Student: The target is isochorismatase, or possibly one domain of it, and the binder is a nanobody.

Target sequence: MSQGKLIYDIADFYAEIAAILRITTEELAEFESPQEAGVDSVRLLTLSEKWRKRGIDVSFMELAERPGFTAWWELLSARMPVTECEHP

Starting nanobody: EVQLVESGGGLVQPGGSLRLSCAASGYSLSGNIMGWYRQAPGKGREFVAAIILGGYTQYADSVKGRFTISRDNSKNTVYLQMNSLRAEDTAVYYCAAPGGAGPWEFYWGQGTQVTVSS

Computed backbone of the complex, before any changes:
């Protein structure tokens, strides 16, 4: 039942991208864009599906048209579901 | 040279249906990704739907349940079936395909006008 973390924050965002790339968040921070860090179309699709399963309605195409981490985070933030006290 | 050509737009009453087509040349749909965007007057371009590797589909929440994206690989064509149309769906609809010189570059069609009005 444990609800775990209730809020998906920017640290979770970077950790998830770093995990899909199999690098640390410190290593990820050295890149200026997801493209430079090595996010290819397969990884991009995987990320979009992971976020959609969290209820964050972002698509592969919308991520692909945005070249930077900041733009991605802004998109995700705008699409996050309204969080209430949820009970599993 | 990649060319994407949309067709099927027109004037329809609220609650009506339209089917848009996007014929691709120089770009193989099998194993690739295609999507639809739309742009209403005075607004930015917004994502509508995509069909992805393995036949998975993604839809914007605003059209989910009303629009269906599909493809016919033998005709190298992607379709957007639009049902239960509303005035808010009025826009120029564009098909788009990533993959030019890099995976993040998009090819765009010329667009087809959809007008939903009584």

How does this design sit?

Tutor: All structures and binding outcomes here come from computation, not measurement. Numbering runs sequentially along each chain, rather than by an antibody scheme.

The nanobody covers a mostly helical patch around the target's F60 and M61. Its I33 in CDR1 and I52 in CDR2 rest against F60, while framework residues Y37 and F47 and CDR3 residues P98 and F106 surround M61. W104, also in CDR3, reaches the target's Q35, V39, L44, A64 and W72. On the polar side, the binder's Q58 hydrogen-bonds to the target's S48, E49 and F60 backbone.

Student: What happens with Q to H at position 58 and Y to K at position 59?

Tutor: This mutant is expected to reduce affinity sharply. It has no reliable placement, so its new contacts are unknown. Histidine may be unable to reproduce the hydrogen bonds of Q58 in CDR2. The neighbouring Y59 only grazes the target's R52 and D57, and lysine would bring positive charge near that arginine. Either swap could be responsible, and the starting design remains the incumbent, our best so far.

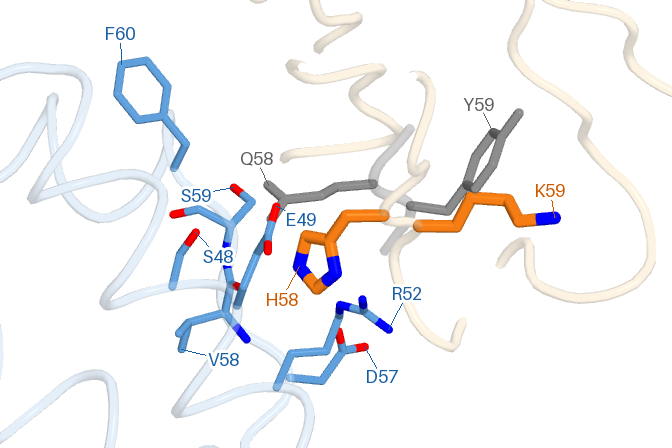
Q to H at position 58 and Y to K at position 59, with old side chains gray, new ones orange, and target residues including S48, E49, R52 and F60 blue. Here and below, any dashes link polar atoms that lie close in one sampled model; some don't hold up in repeat predictions, and the text doesn't count them.

Student: And G to I at position 35?

Tutor: Predicted binding is far weaker. The binder's G35, in CDR1, just brushes the target's M61, and with isoleucine the model finds no convincing arrangement. A bulky, branched side chain may crowd the methionine. Glycine stays.

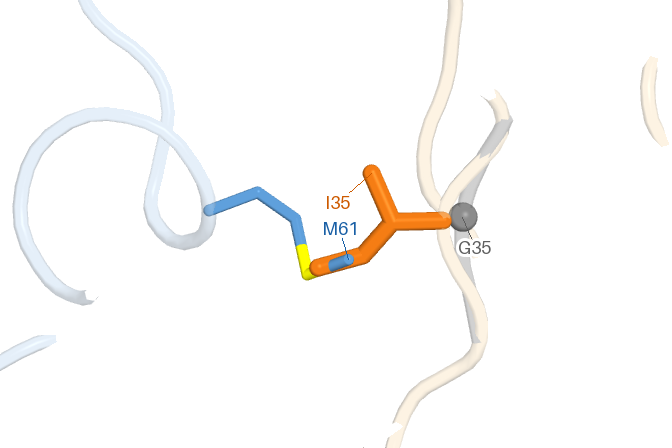
G to I at position 35, overlaid on the incumbent's pose beside target M61.

Student: What about W to Y at position 104 with F to Y at position 106?

Tutor: The pair is predicted to be very damaging, and its docking is uncertain. W104 spreads a broad ring system over a largely nonpolar surface, which tyrosine would cover less fully. F106 lies against the target's M61 and A64, where an added hydroxyl might lack a partner. Their effects can't be separated, and neither swap is kept.

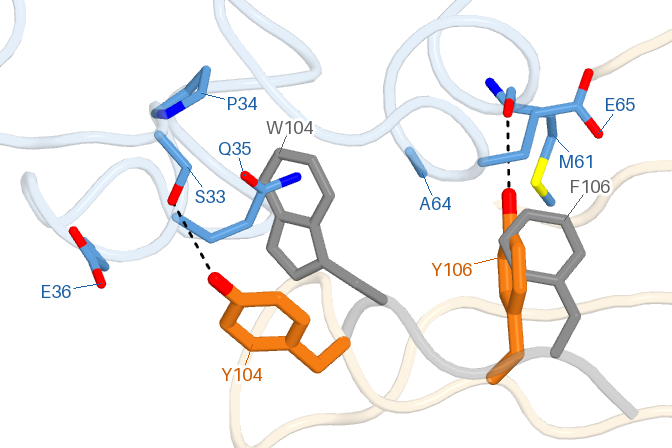
W to Y at position 104 and F to Y at position 106, near target Q35, M61, A64 and E65.

Student: How does I to L at position 33 fare?

Tutor: It is predicted to be tolerated, with essentially no change. Leucine keeps the contact with the target's F60 and adds M61. Elsewhere, the binder's P103 meets the target's L44, and W104 meets P34. Similar size and hydrophobicity probably let leucine stand in, but the extra contacts bring no clear gain, so the incumbent keeps I33.

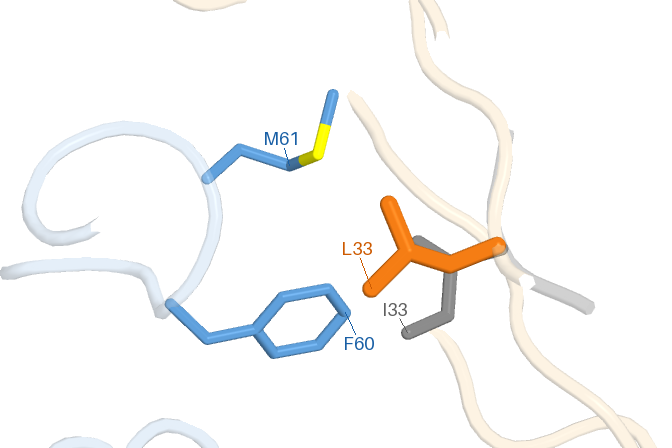
I to L at position 33, with target F60 and M61.

Student: What does G to D at position 35 do?

Tutor: It is expected to reduce affinity greatly, leaving no dependable pose. Aspartate would put a charge beside the target's nonpolar M61. Since uncharged isoleucine fares badly too, lack of room may be the shared problem.

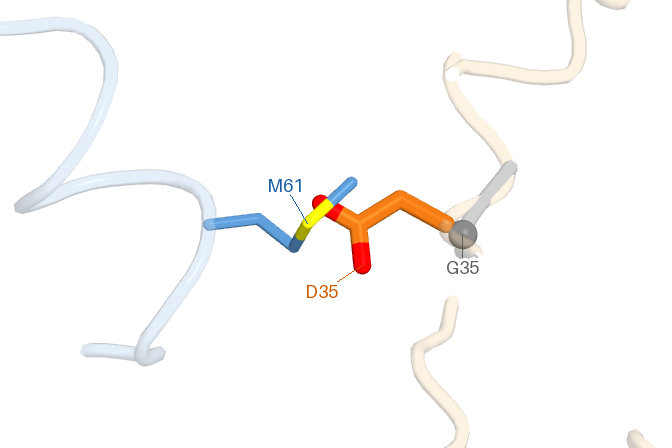
G to D at position 35, superimposed on the incumbent's pose near target M61.

Student: Suppose we combine I to G at position 52 with A to G at position 96?

Tutor: Predicted binding is weaker, and the binder's position becomes unclear. Glycine removes the side chain that I52 lays against the target's L45 and F60. A96, at the base of CDR3, only skims M61. Lost hydrophobic contact or a looser backbone could explain the result, and both swaps are dropped.

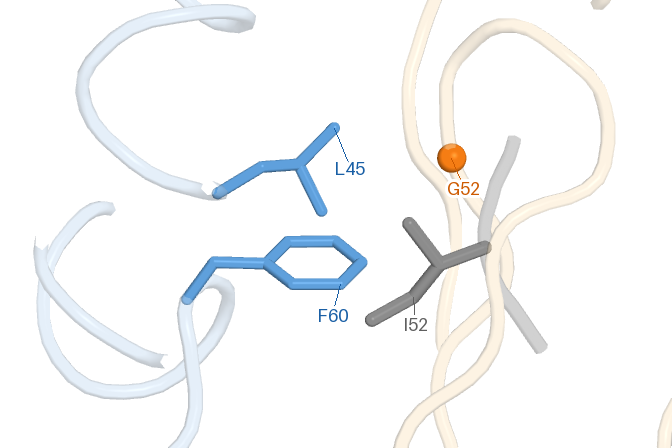
I to G at position 52, with target L45 and F60.

Student: And G to A at position 35?

Tutor: That is predicted to be severely damaging. Alanine adds just a methyl group near the target's M61, yet the model can no longer settle on a complex. I infer that this spot has almost no spare room, or needs a backbone shape that glycine allows.

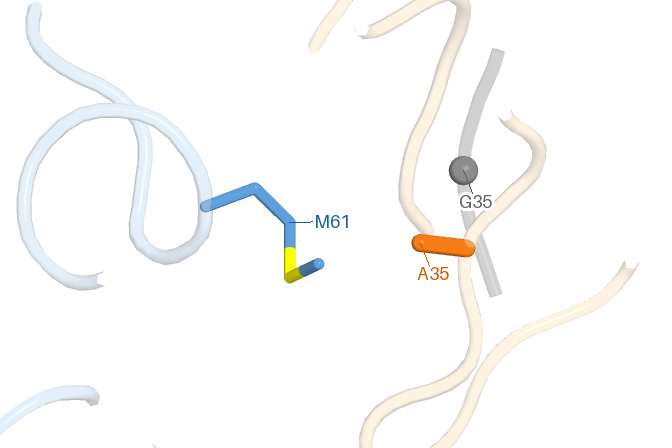
G to A at position 35, beside target M61.

Student: What about A to I at position 96 and W to N at position 104?

Tutor: Together they are expected to reduce affinity substantially, and no trustworthy pose emerges. Isoleucine adds bulk where alanine sits at the edge of the target's M61. Asparagine is small and polar, an unlikely substitute for tryptophan against V39, L44 and W72. Both explanations are plausible, and the incumbent stands.

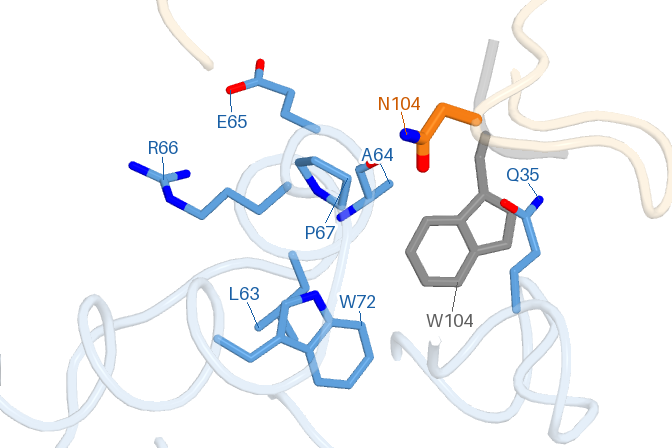
W to N at position 104, with target residues including Q35, A64 and W72.

Student: How about G to M at position 35?

Tutor: Again, predicted binding is much weaker, with the placement unresolved. Even a flexible side chain apparently cannot be accommodated where glycine approaches the target's M61. Branched, charged, small and flexible replacements all fare alike, which suggests that having no side chain is what matters.

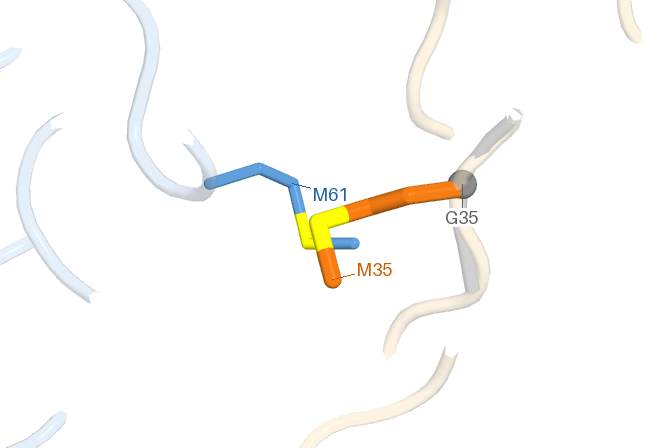
G to M at position 35, laid over the incumbent's pose next to target M61.

Student: And Q to E at position 58?

Tutor: This swap is predicted to be highly damaging, and its contacts can't be assigned reliably. Glutamine's amide can both donate and accept hydrogen bonds, which suits the target's S48, E49 and F60 backbone. Glutamate has nearly the same shape, but cannot donate and would probably repel E49. Q58 stays.

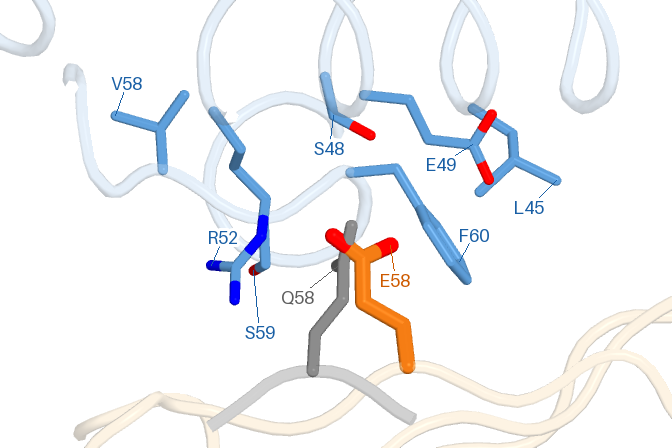
Q to E at position 58, among target residues including S48, E49, R52 and F60.

Student: What follows from Y to D at position 59 with F to Y at position 106?

Tutor: The mutant is expected to reduce affinity, and it lacks a well-defined pose. Aspartate replaces a ring at the fringe of the target's R52 and D57, so it could meet either attraction or repulsion. Tyrosine adds a hydroxyl to the ring lying on M61 and A64. That swap has now appeared in two mutants with weaker predicted binding, but never alone, so its share is unknown. Neither change is adopted.

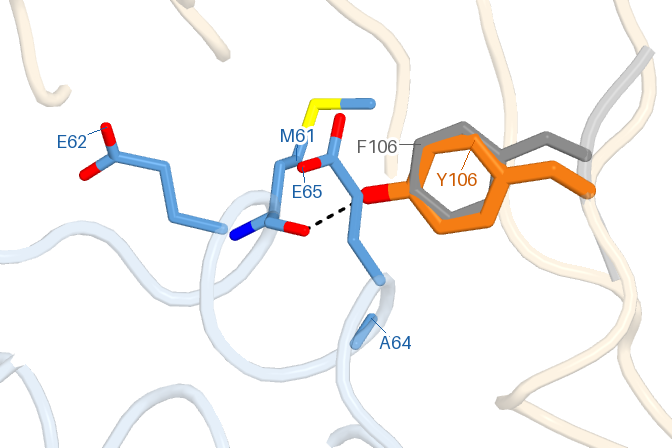
F to Y at position 106, near target M61, E62, A64 and E65.

Student: What about L to F at position 53?

Tutor: It is expected to enhance affinity, and this mutant becomes the incumbent. Neither leucine nor phenylalanine at this CDR2 position touches the target consistently, so direct contact doesn't explain the gain. Elsewhere, the binder's P103 now rests on the target's L44 and F60, and W104 reaches P34. The ring may influence how the loops settle, though similar contacts appeared with L33 without benefit.

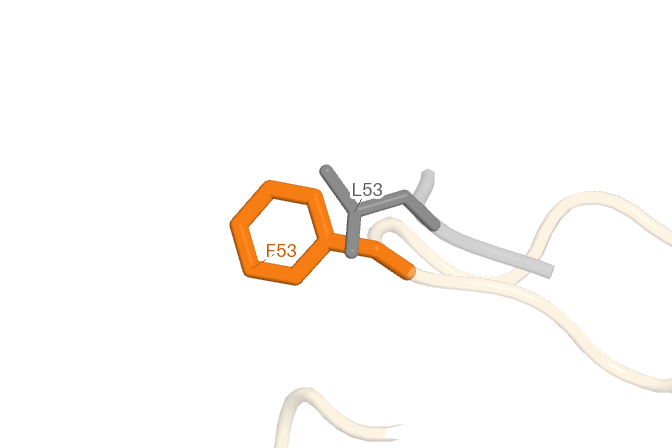
L to F at position 53, with no target residue near enough to be drawn.

Student: On that background, what do I to M at position 33 and P to E at position 103 do?

Tutor: Predicted binding is weaker than the incumbent's. M33 keeps the target's F60 and adds S41 and M61, but E103 gives up proline's contacts with L44 and F60 and merely grazes Q35. The binder's A50 and Q58 gain contact with F60, and its G102 backbone bonds to Q35, while its D61 loses both its contact and its backbone hydrogen bond with the target's D57.

Putting a charge in place of proline at a hydrophobic surface may be the cost, but methionine can't be cleared. Both swaps are set aside.

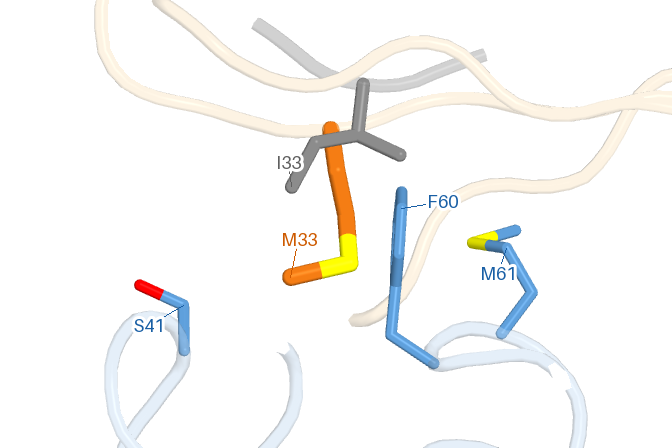
I to M at position 33, with target S41, F60 and M61.

Student: And E to K at position 105?

Tutor: The charge reversal is predicted to be strongly damaging, and the model cannot place the binder with any certainty. E105 in CDR3 has no stable contact with the target, so the contacts offer no explanation. It might help shape the loop that presents W104 and F106, and it is retained.

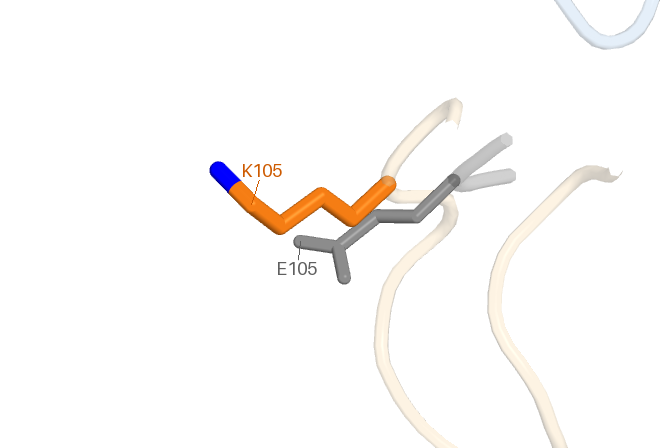
E to K at position 105, with no target residue close enough to show.

Student: What happens with I to L at position 52?

Tutor: This is predicted to be advantageous, so L52 joins F53 in the incumbent. Leucine keeps the target's F60 but lets go of L45. The binder's F53 now touches F60 too, while W104 loses P34. Moving the side chain's branch point may let CDR2 fit around F60 better while staying hydrophobic.

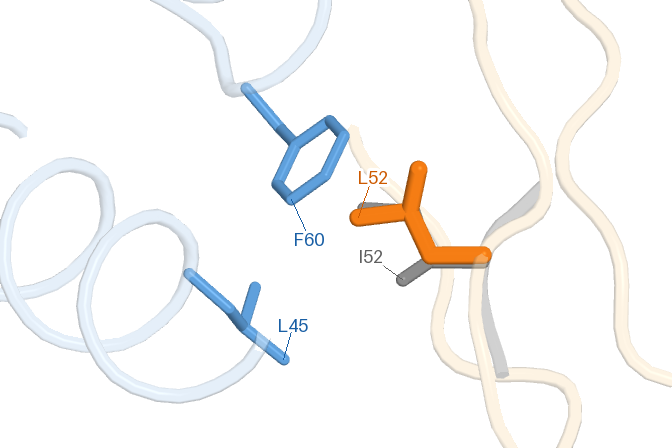
I to L at position 52, with target L45 and F60.

Student: And P to L at position 98 with A to S at position 101?

Tutor: Predicted binding is stronger, and both CDR3 swaps are carried forward. Proline contacts the target's M61, whereas leucine spans F60 and M61. Neither alanine nor serine at 101 makes a lasting contact. The binder's W104 also shifts, gaining F60 and leaving Q35 and W72. Leucine's longer nonpolar reach is a plausible cause, but serine could affect the loop, so the credit belongs to the pair.

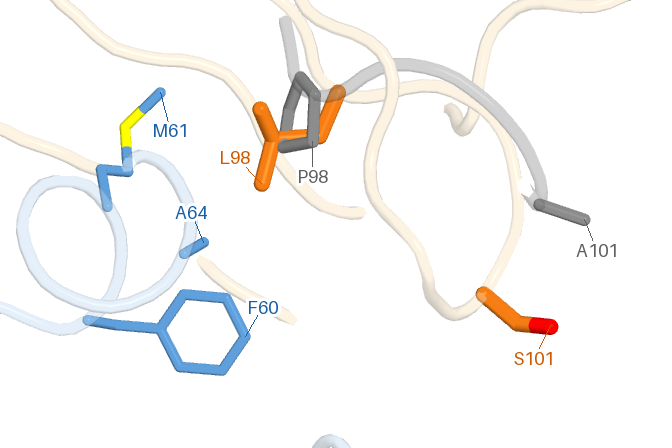
P to L at position 98 and A to S at position 101, near target F60, M61 and A64.

Student: Which design comes out best overall?

Tutor: That mutant, which carries L52, F53, L98 and S101. Its predicted binding is far stronger than the starting design's, and its interface is modelled with confidence.

Final nanobody: EVQLVESGGGLVQPGGSLRLSCAASGYSLSGNIMGWYRQAPGKGREFVAAILFGGYTQYADSVKGRFTISRDNSKNTVYLQMNSLRAEDTAVYYCAALGGSGPWEFYWGQGTQVTVSS

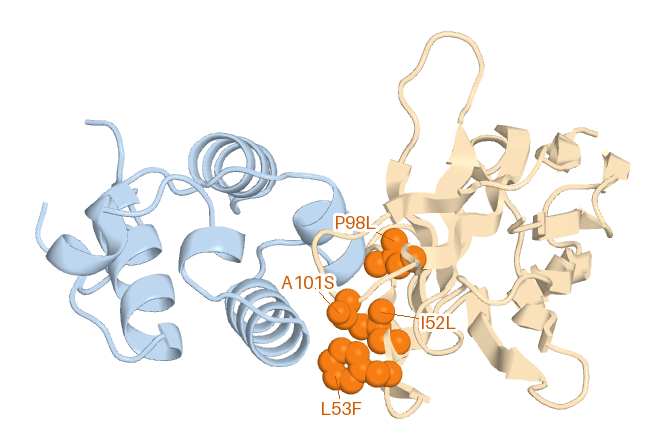
The whole final complex, with the target pale blue, the binder pale orange, and side chains that differ from the start as orange spheres.

Student: So what does this target want from a binder?

Tutor: The predictions favor a close hydrophobic fit around the target's F60 and M61. In the final model, the binder's I33, L52, F53, L98 and W104 gather around F60, with F53 also reaching S41 and L45. Y37, F47, A50, L98 and F106 enclose M61. That suggests aliphatic side chains at 33, 52 and 98, and aromatic rings at 37, 47, 53, 104 and 106, though not all were varied individually.

Around that core, the predictions favor neutral hydrogen-bonding groups. The binder's Q58 bonds to the target's S48, E49 and F60 backbone, Y56 to E49, and Y37 to E65.

They argue against adding a side chain at binder position 35, a negative charge at 58, or lysine at 105. More tentatively, since these swaps came in pairs, they discourage stripping the side chain from 52, putting a charge at 59 or 103, and replacing W104 or F106 with something more polar.